# Fitting an antibody to SecB

An arginine projects from a helix of the archaeal preprotein translocase subunit SecB, placing a positive charge beside a cluster of aromatic rings. This surface is our target, and the binder is an antibody Fv. All structures here, and all judgments of whether a change helps binding, are computed rather than measured.

Target sequence: MDDVKIMGRFTDHTVRRVECKRTVDEISDFRLSYNFNITKKEIENKVFNIEYTFTIEYKEDVGLVVVEGALSYKDTPKALKDLSKNWDENTVFQQRLFNLIFRNAVTMVMDLSRHLDLPAPIFFPEIRPDQLK

Starting binder: VH: EVQLVESGGGLVQPGGSLRLSCAASGFSLENMRLSWVRQAPGKGLEWVATISGDGDKTYYLDSVKGRFTISRDSSKNTLYLQMNSLRAEDTAVYYCAPQLFFLILYWGQGTLVTVSS VL: DIQMTQSPSSLSASVGDRVTITCKASQNIYEALAWYQQKPGKAPKTLIYLASDSHTGVPSRFSGSGSGTDFTLTISSLQPEDFATYFCLQFKGKSSTFGQGTKVEIK

Predicted starting complex, target first:
Amino acid sequence: MDDVKIMGRFTDHTVRRVECKRTVDEISDFRLSYNFNITKKEIENKVFNIEYTFTIEYKEDVGLVVVEGALSYKDTPKALKDLSKNWDENTVFQQRLFNLIFRNAVTMVMDLSRHLDLPAPIFFPEIRPDQLK
Amino acid sequence: EVQLVESGGGLVQPGGSLRLSCAASGFSLENMRLSWVRQAPGKGLEWVATISGDGDKTYYLDSVKGRFTISRDSSKNTLYLQMNSLRAEDTAVYYCAPQLFFLILYWGQGTLVTVSS
Amino acid sequence: DIQMTQSPSSLSASVGDRVTITCKASQNIYEALAWYQQKPGKAPKTLIYLASDSHTGVPSRFSGSGSGTDFTLTISSLQPEDFATYFCLQFKGKSSTFGQGTKVEIK
């Protein structure tokens, strides 16, 4: 098989814009809505450049947290051409990308929401000491 | 308040059918990857079915493919599992598992399905 | 499908012991692995996501490590509340798969 191994590395991750807002004085009812988008992917100077937006809405019109970022991926020219040409087929690369962005996005949205006294936008069940016995 | 409530389980004979529901409140299931996970009594966890966040693509455990159908109703914020031609090995607690990206974000309390003559 | 092989299937340990549980993936899953704790009659709870990131509120004695195909959950000093079954989950593929589970019992 002529498939190219994708074994490079991500570099230069930068959060370029954050937006957070709270539009109500008191929060009573809300519904969280999550959205993650890759907003740019292109090869430039033998580097695969990627931009993304991670959005959490507190509906309806309660609040918003947005993180926009950019990063680069470096690999051989052959690997980069394969990624560009066969994006949908490169599920392993997409998974690595999503895991990296998710790790950064979770940290950012938790911090931003806390600064506005918005409810935590991502909640994982806790293991508490009172679970003894 | 985030809540997931599974329902629709019960006792059914082999070859029977059940429809499981999972109603979410406090967050929207829209555009989320959603899964059903089951656990037979005294056994480990087993992934059963997934519906993707975009395009509603569906994926199934081989042993349930053709018998089970996962679907969602965004207007009711509800995930469904239609289970047909049930077999004894389908006996399990069924959990609703909404995912953020690829990680199970929340677990429901589960609903018991018992397939027995 | 990506197979997850979890070991050991069970272990006995005393309070204060260091416990190590492993999962091996049948192919590269990068960091797309989570660890869950489950007590009898309860839904699983998240301990570790993305191979090594602790969920909020998880005691510091729980740590995850690894990438690629080999992953480890470590409990540095076992406490009475830690006797439970532990599962790994891969979430790299189109469908997810669990390891078989490791039951941690009091010695």

H: and L: mark the binder's heavy and light chains, each numbered sequentially. Target residues, such as that arginine, Arg103, carry no prefix.

## The aromatic cluster and the neighboring strand

Trial 1 puts proline in place of H:Phe101, which rests against Phe36, and tyrosine in place of L:His55, which contacts Glu126. The predicted verdict is a severely impaired binder. No reliable pose emerges. Proline removes an aromatic ring and constrains CDR-H3, a plausible cause, though the tyrosine may contribute.

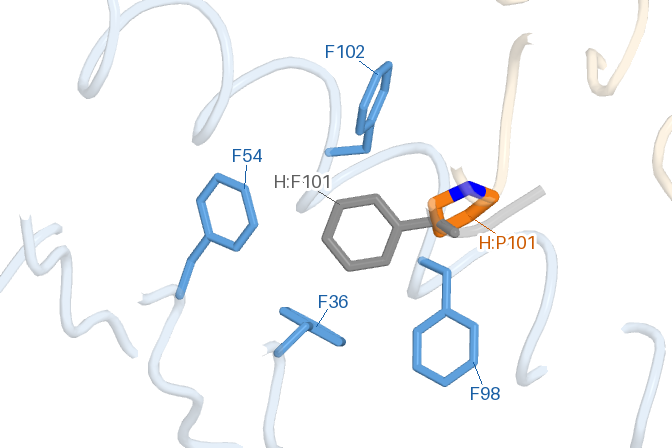
Proline in place of H:Phe101, overlaid on the earlier pose near Phe36, Phe98 and Phe102, with the old side chain gray, the new orange and target residues blue. Throughout, dashed lines are the polar contacts of just the one model drawn; the text goes by what most predictions agree on, which may be fewer bonds.

Trial 2 puts serine in place of H:Leu100, which lies against Phe102. The computed consequence for complex formation is a loss. The variant cannot be placed with confidence, but a small polar side chain probably covers this greasy surface poorly.

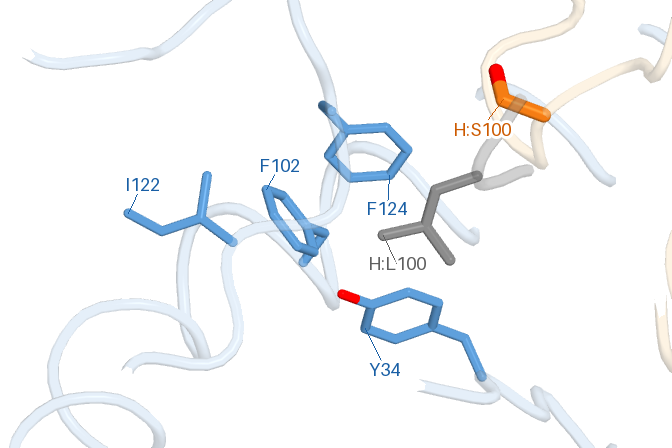
Serine in place of H:Leu100, near Tyr34, Phe102, Ile122 and Phe124.

Trial 3 puts aspartate in place of H:Phe27, which grazes Arg31 and Leu32, and asparagine in place of L:Ala32, which has no steady contact. In the model, this looks like a worse binder than the best design so far. Its pose is uncertain. The residues flanking H:Phe27 hydrogen-bond to the backbone of Leu32, so losing the ring may unsettle that pairing, although neither substitution is tested alone.

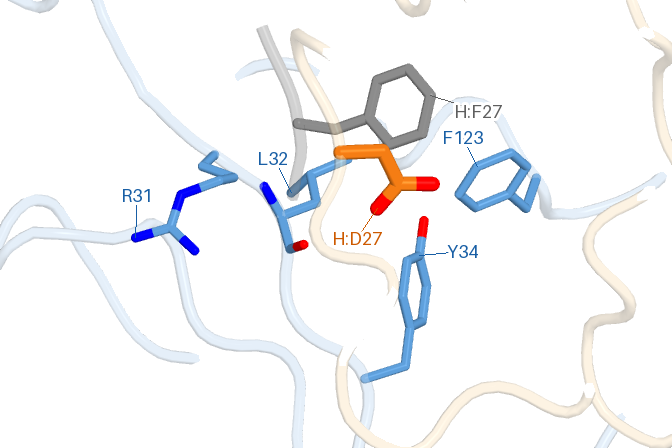
Aspartate in place of H:Phe27, near Arg31, Leu32, Tyr34 and Phe123.

## The light chain along the helix

Trial 4 puts glutamate in place of both L:Tyr30 and L:Leu50, which brush Val92 and Asn99 respectively. The predicted outcome is no real change in binding, so the starting design stays. L:Glu30 just reaches Arg96, and L:Glu50 settles against Asn99. Elsewhere, H:Phe27 gains packing with Leu32 while H:Leu105 loses Phe124. The helix's arginines may explain why acids are tolerated.

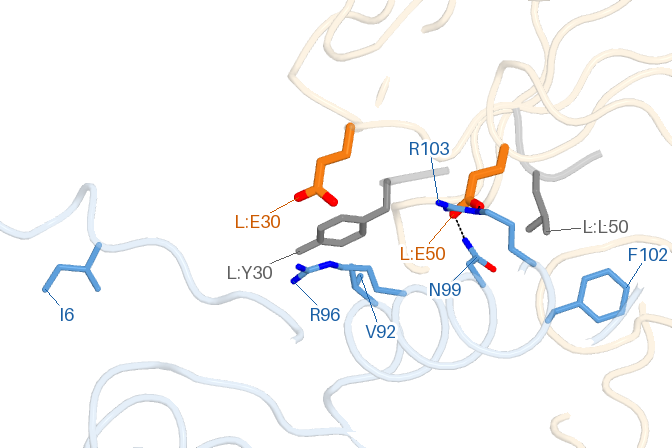
Glutamates in place of L:Tyr30 and L:Leu50, near Val92, Arg96, Asn99 and Arg103.

Trial 5 puts arginine in place of L:Leu50, beside Asn99, and asparagine in place of L:Asp53, which forms a salt bridge with Arg103. The modelled interaction loses much of its strength against the best design so far. No dependable pose results. Adding a positive charge while removing a negative one probably makes CDR-L2 a poor neighbor for Arg103.

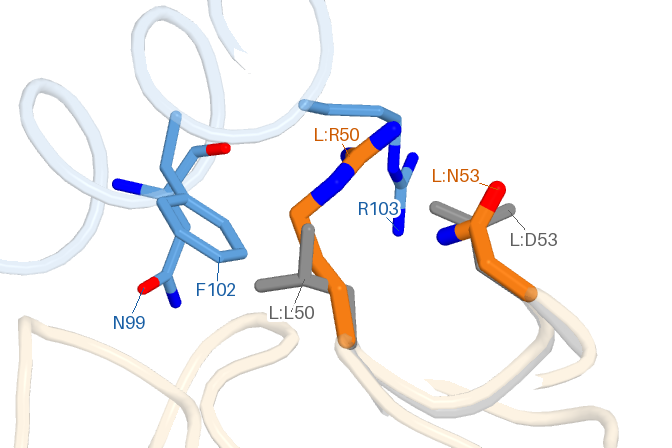
Arginine in place of L:Leu50 and asparagine in place of L:Asp53, overlaid on the earlier pose near Asn99, Phe102 and Arg103.

Trial 6 puts aspartate in place of H:Glu30, which has no stable contact, and glutamine in place of L:Asp53, the partner of Arg103. The computed verdict is an improved binder, and both substitutions are carried forward. L:Gln53 hydrogen-bonds to Arg103, H:Asp30 skims Tyr34, and H:Leu105 leaves Phe124. The salt bridge thus appears dispensable. A longer, neutral amide may fit better, but the credit belongs to the pair.

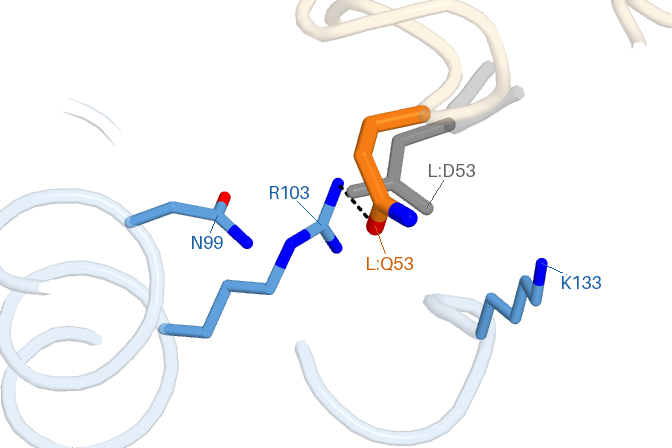
Glutamine in place of L:Asp53, near Asn99, Arg103 and Lys133, with the old binder overlaid on the new pose.

## CDR-H3, CDR-L3 and the region around Thr91

Trial 7 puts tyrosine in place of H:Phe102, which leans on Gln95, and histidine in place of H:Leu105, now against Phe123. The expected consequence is a large loss of binding. The new contacts cannot be read reliably. Both substitutions add polar groups to a hydrophobic loop, and burying these without partners could be costly.

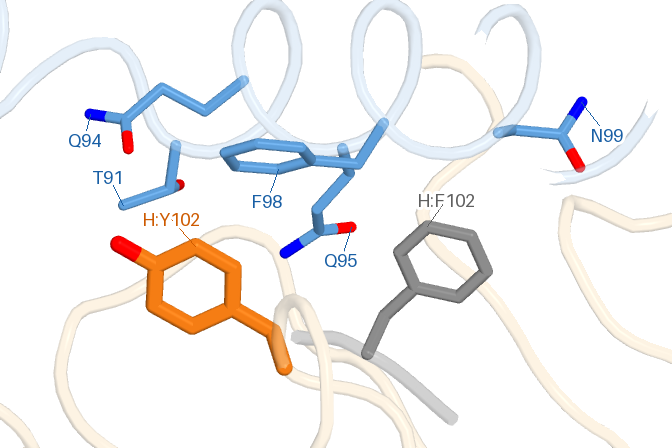
Tyrosine in place of H:Phe102, overlaid on the earlier pose near Thr91, Gln95 and Phe98.

Trial 8 puts histidine in place of L:Lys94, which makes no lasting contact. The variant is predicted to be a far better binder than the best design so far, and replaces it. L:His94 hydrogen-bonds to the backbone of Asp88 and sits against Thr91. Further off, H:Leu103 gains Phe98, L:Lys45 gains Glu126 and L:His55 gains Phe124, while L:Phe91 loses its packing with Gln95. This substitution stands alone and earns the credit. A compact ring probably presents its hydrogen-bonding group more steadily than flexible lysine can.

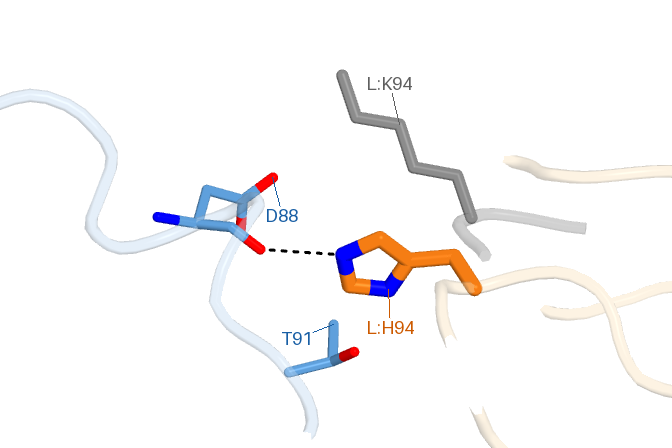
Histidine in place of L:Lys94, near Asp88 and Thr91.

Trial 9 puts proline in place of H:Phe102, which now covers Thr91 and Gln95, and glutamate in place of L:Gln53, now against Asn99. The computed outcome is a heavy loss of binding. The model finds no convincing arrangement. Proline may strip away packing and distort CDR-H3, but the glutamate's share is unknown.

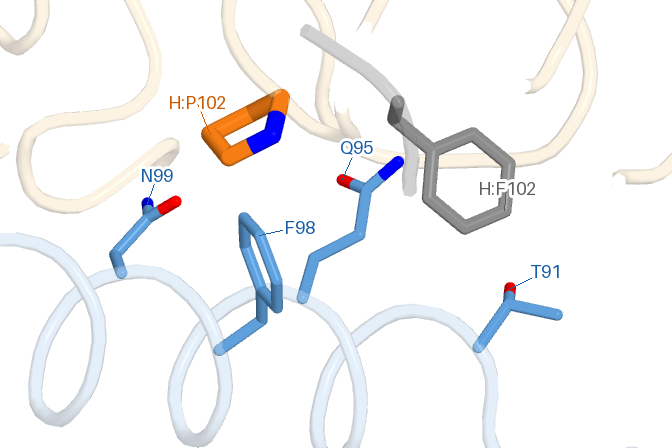
Proline in place of H:Phe102, near Thr91, Gln95, Phe98 and Asn99.

## The target loop bearing Phe123 and Phe124

Trial 10 puts proline in place of H:Gly53, which has no regular contact, and leucine in place of L:Thr56, which touches Phe124. The modelled interaction gains strength over the best design so far, and both substitutions are kept. L:Leu56 spans Val106, Ile122 and Phe124, and L:Lys45 gains a salt bridge with Glu126. Fuller coverage of a nonpolar patch is the likely reason, though H:Pro53, still without a steady contact, could help by stiffening its loop.

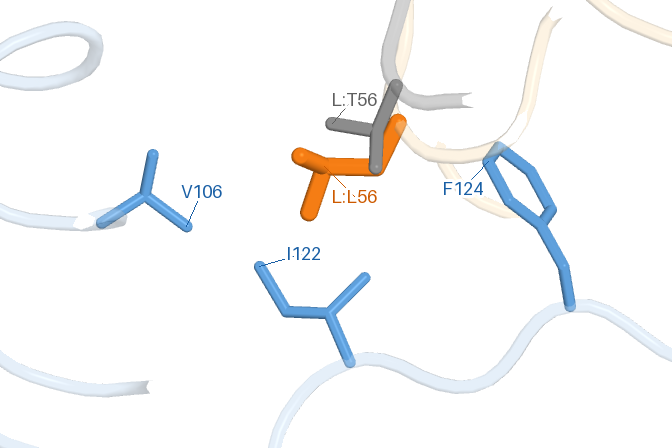
Leucine in place of L:Thr56, near Val106, Ile122 and Phe124.

Trial 11 puts valine in place of H:Tyr106, which lies on Phe123 and hydrogen-bonds to its backbone and to Tyr34. The predicted verdict is an equivalent binder, and tyrosine stays. Valine keeps the packing without those bonds. New hydrogen bonds, from H:Asn31 to the Tyr34 backbone and from H:Tyr59 to Asp88, may offset this and other losses, including the Glu126 salt bridge.

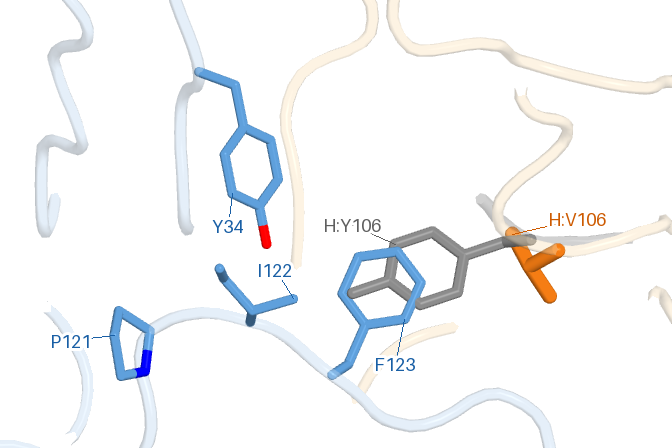
Valine in place of H:Tyr106, near Tyr34, Pro121, Ile122 and Phe123.

## The helix face around Gln95 and Phe98

Trial 12 puts arginine in place of L:Leu50, which contacts Gln95 and Asn99, and phenylalanine in place of L:His94, the partner of Asp88 and Thr91. For complex formation, the computed consequence is a large loss. The binder shifts. L:Arg50 retains Asn99 but comes close to Arg103, while L:Phe94 retains Thr91 but cannot bond to Asp88. Charge repulsion and the missing hydrogen bond may both matter.

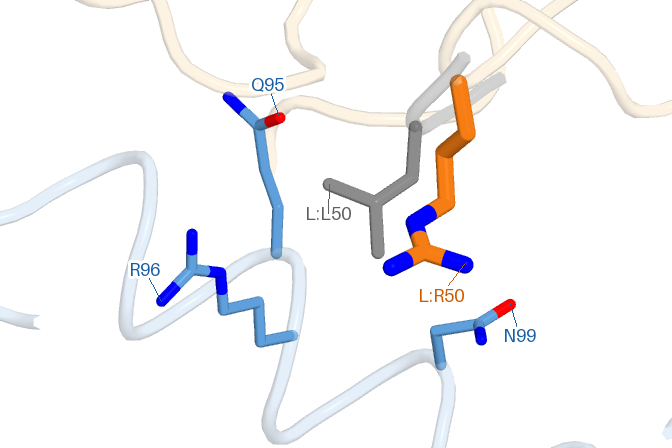
Arginine in place of L:Leu50, near Gln95, Arg96 and Asn99.

Trial 13 puts glutamine in place of H:Leu103, which nestles against Phe98 and Phe102, and glycine in place of L:Ser54, which lacks a steady contact. In the prediction, this looks like a far worse binder than the best design so far. The pose moves, and H:Gln103 finds no stable partner, although the L:Gly54 backbone bonds to Arg103. An amide probably suits the rings poorly, and glycine may also loosen CDR-L2.

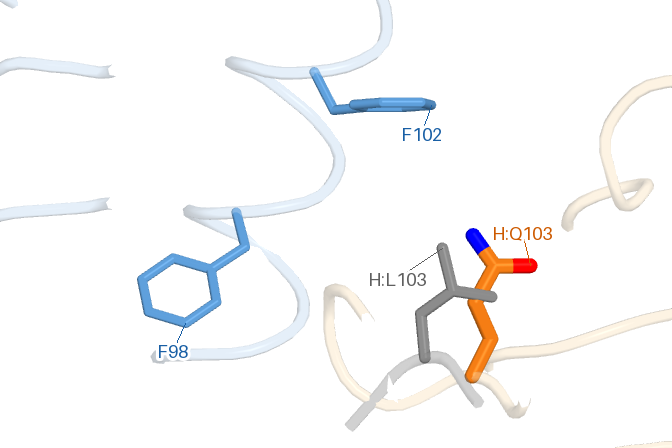
Glutamine in place of H:Leu103, near Phe98 and Phe102.

Trial 14 puts tyrosine in place of L:Phe91, whose backbone hydrogen-bonds to Gln95. The expected outcome is a loss of binding. Tyrosine keeps that bond and adds packing against Gln95, while H:Leu100 trades Tyr34 for Phe54 and H:Leu105 gains Phe124. These contacts do not explain the loss.

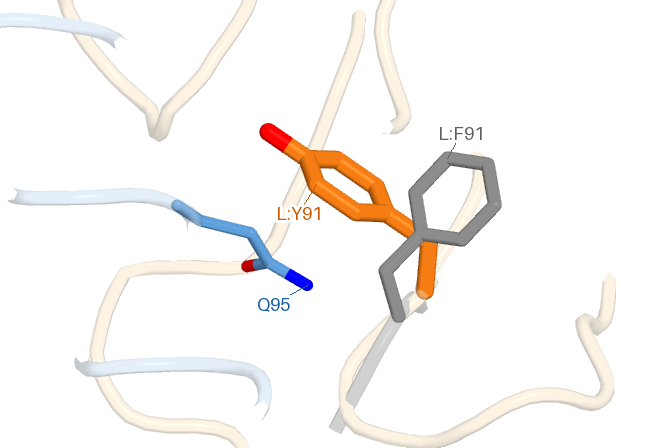
Tyrosine in place of L:Phe91, beside Gln95.

## CDR-H3 between strand and helix

Trial 15 puts arginine in place of H:Leu100, now against Tyr34 and Phe98, and alanine in place of L:Gly93, which grazes Thr91. The computed interaction is far weaker than that of the best design so far. No trustworthy pose is available. As with serine earlier, a polar side chain probably fits badly among these rings, though the alanine could also strain CDR-L3.

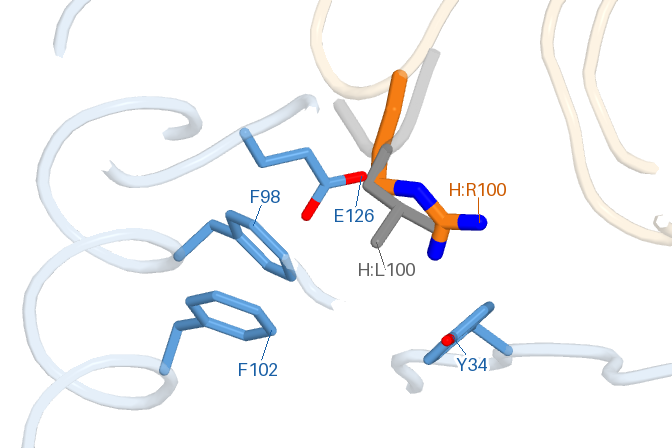
Arginine in place of H:Leu100, near Tyr34, Phe98, Phe102 and Glu126.

Trial 16 puts threonine in place of H:Ser28, which pairs with the Leu32 backbone and touches Ser33, and tryptophan in place of H:Tyr106, the partner of Tyr34 and Phe123. The modelled verdict is an equivalent binder, and neither is kept. Threonine adds a hydrogen bond to Ser33. Tryptophan keeps the bond to the Phe123 backbone and lies against Tyr34, Phe124 and Pro125. However, H:Phe27, H:Leu100 and H:Leu105 all lose Tyr34, so gains and losses may cancel.

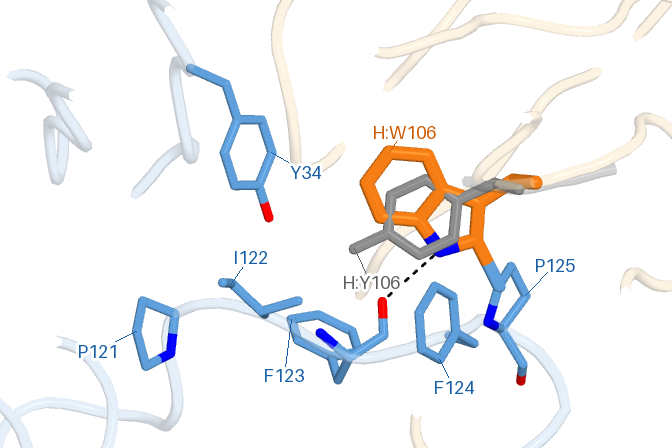
Tryptophan in place of H:Tyr106, near Tyr34, Phe123, Phe124 and Pro125.

Trial 17 puts leucine in place of H:Phe102, which covers Thr91 and Gln95. The predicted consequence is a large loss of binding. Leucine reaches Gln95 but not Thr91, and L:Gln53 loses Asn99, although some contacts form elsewhere. Hydrophobicity alone seems insufficient here, and the broad, flat ring probably matters.

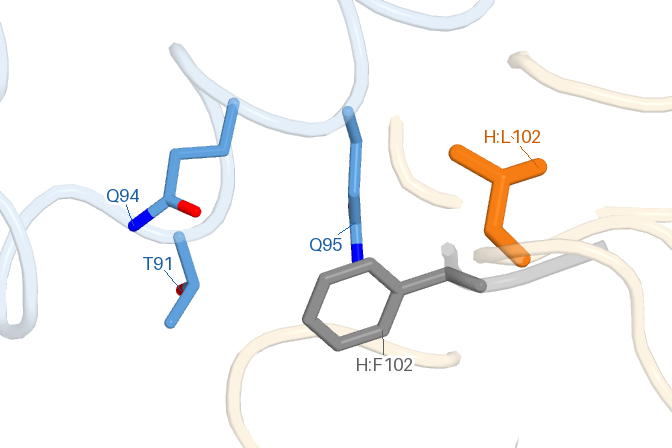
Leucine in place of H:Phe102, near Thr91, Gln94 and Gln95.

## The whole interface

The best design overall comes from trial 10 and is predicted to bind far better than the start. It carries H:Asp30, H:Pro53, L:Gln53, L:Leu56 and L:His94.

Final binder: VH: EVQLVESGGGLVQPGGSLRLSCAASGFSLDNMRLSWVRQAPGKGLEWVATISPDGDKTYYLDSVKGRFTISRDSSKNTLYLQMNSLRAEDTAVYYCAPQLFFLILYWGQGTLVTVSS VL: DIQMTQSPSSLSASVGDRVTITCKASQNIYEALAWYQQKPGKAPKTLIYLASQSHLGVPSRFSGSGSGTDFTLTISSLQPEDFATYFCLQFKGHSSTFGQGTKVEIK

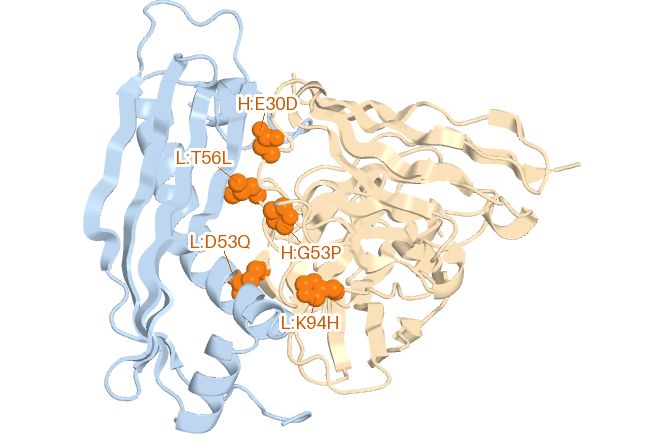
The final complex, with the target pale blue, the binder pale orange and side chains that differ from the start as orange spheres.

The predictions favor a hydrophobic CDR-H3, with H:Leu100, H:Phe101 and H:Leu103 meeting the cluster of Tyr34, Phe36, Phe98 and Phe102, and the ring of H:Phe102 lying across Thr91 and Gln95. Beside this core, CDR-H1 pairs with the backbone of Leu32. H:Tyr106 is more forgiving, with valine and tryptophan variants scoring about as well.

On the light chain, they most clearly favor L:His94, a ring able to hydrogen-bond to the Asp88 backbone. Paired substitutions also support nonpolar L:Leu56 against Val106, Ile122 and Phe124, and neutral L:Gln53 near Asn99 and Arg103.

They disfavor serine in place of H:Leu100, leucine in place of H:Phe102 and tyrosine in place of L:Phe91. With less certainty, because the substitutions come in pairs, they also argue against proline or added polarity elsewhere in the CDR-H3 core, an acid in place of H:Phe27, and arginine in place of L:Leu50, where it faces Arg103.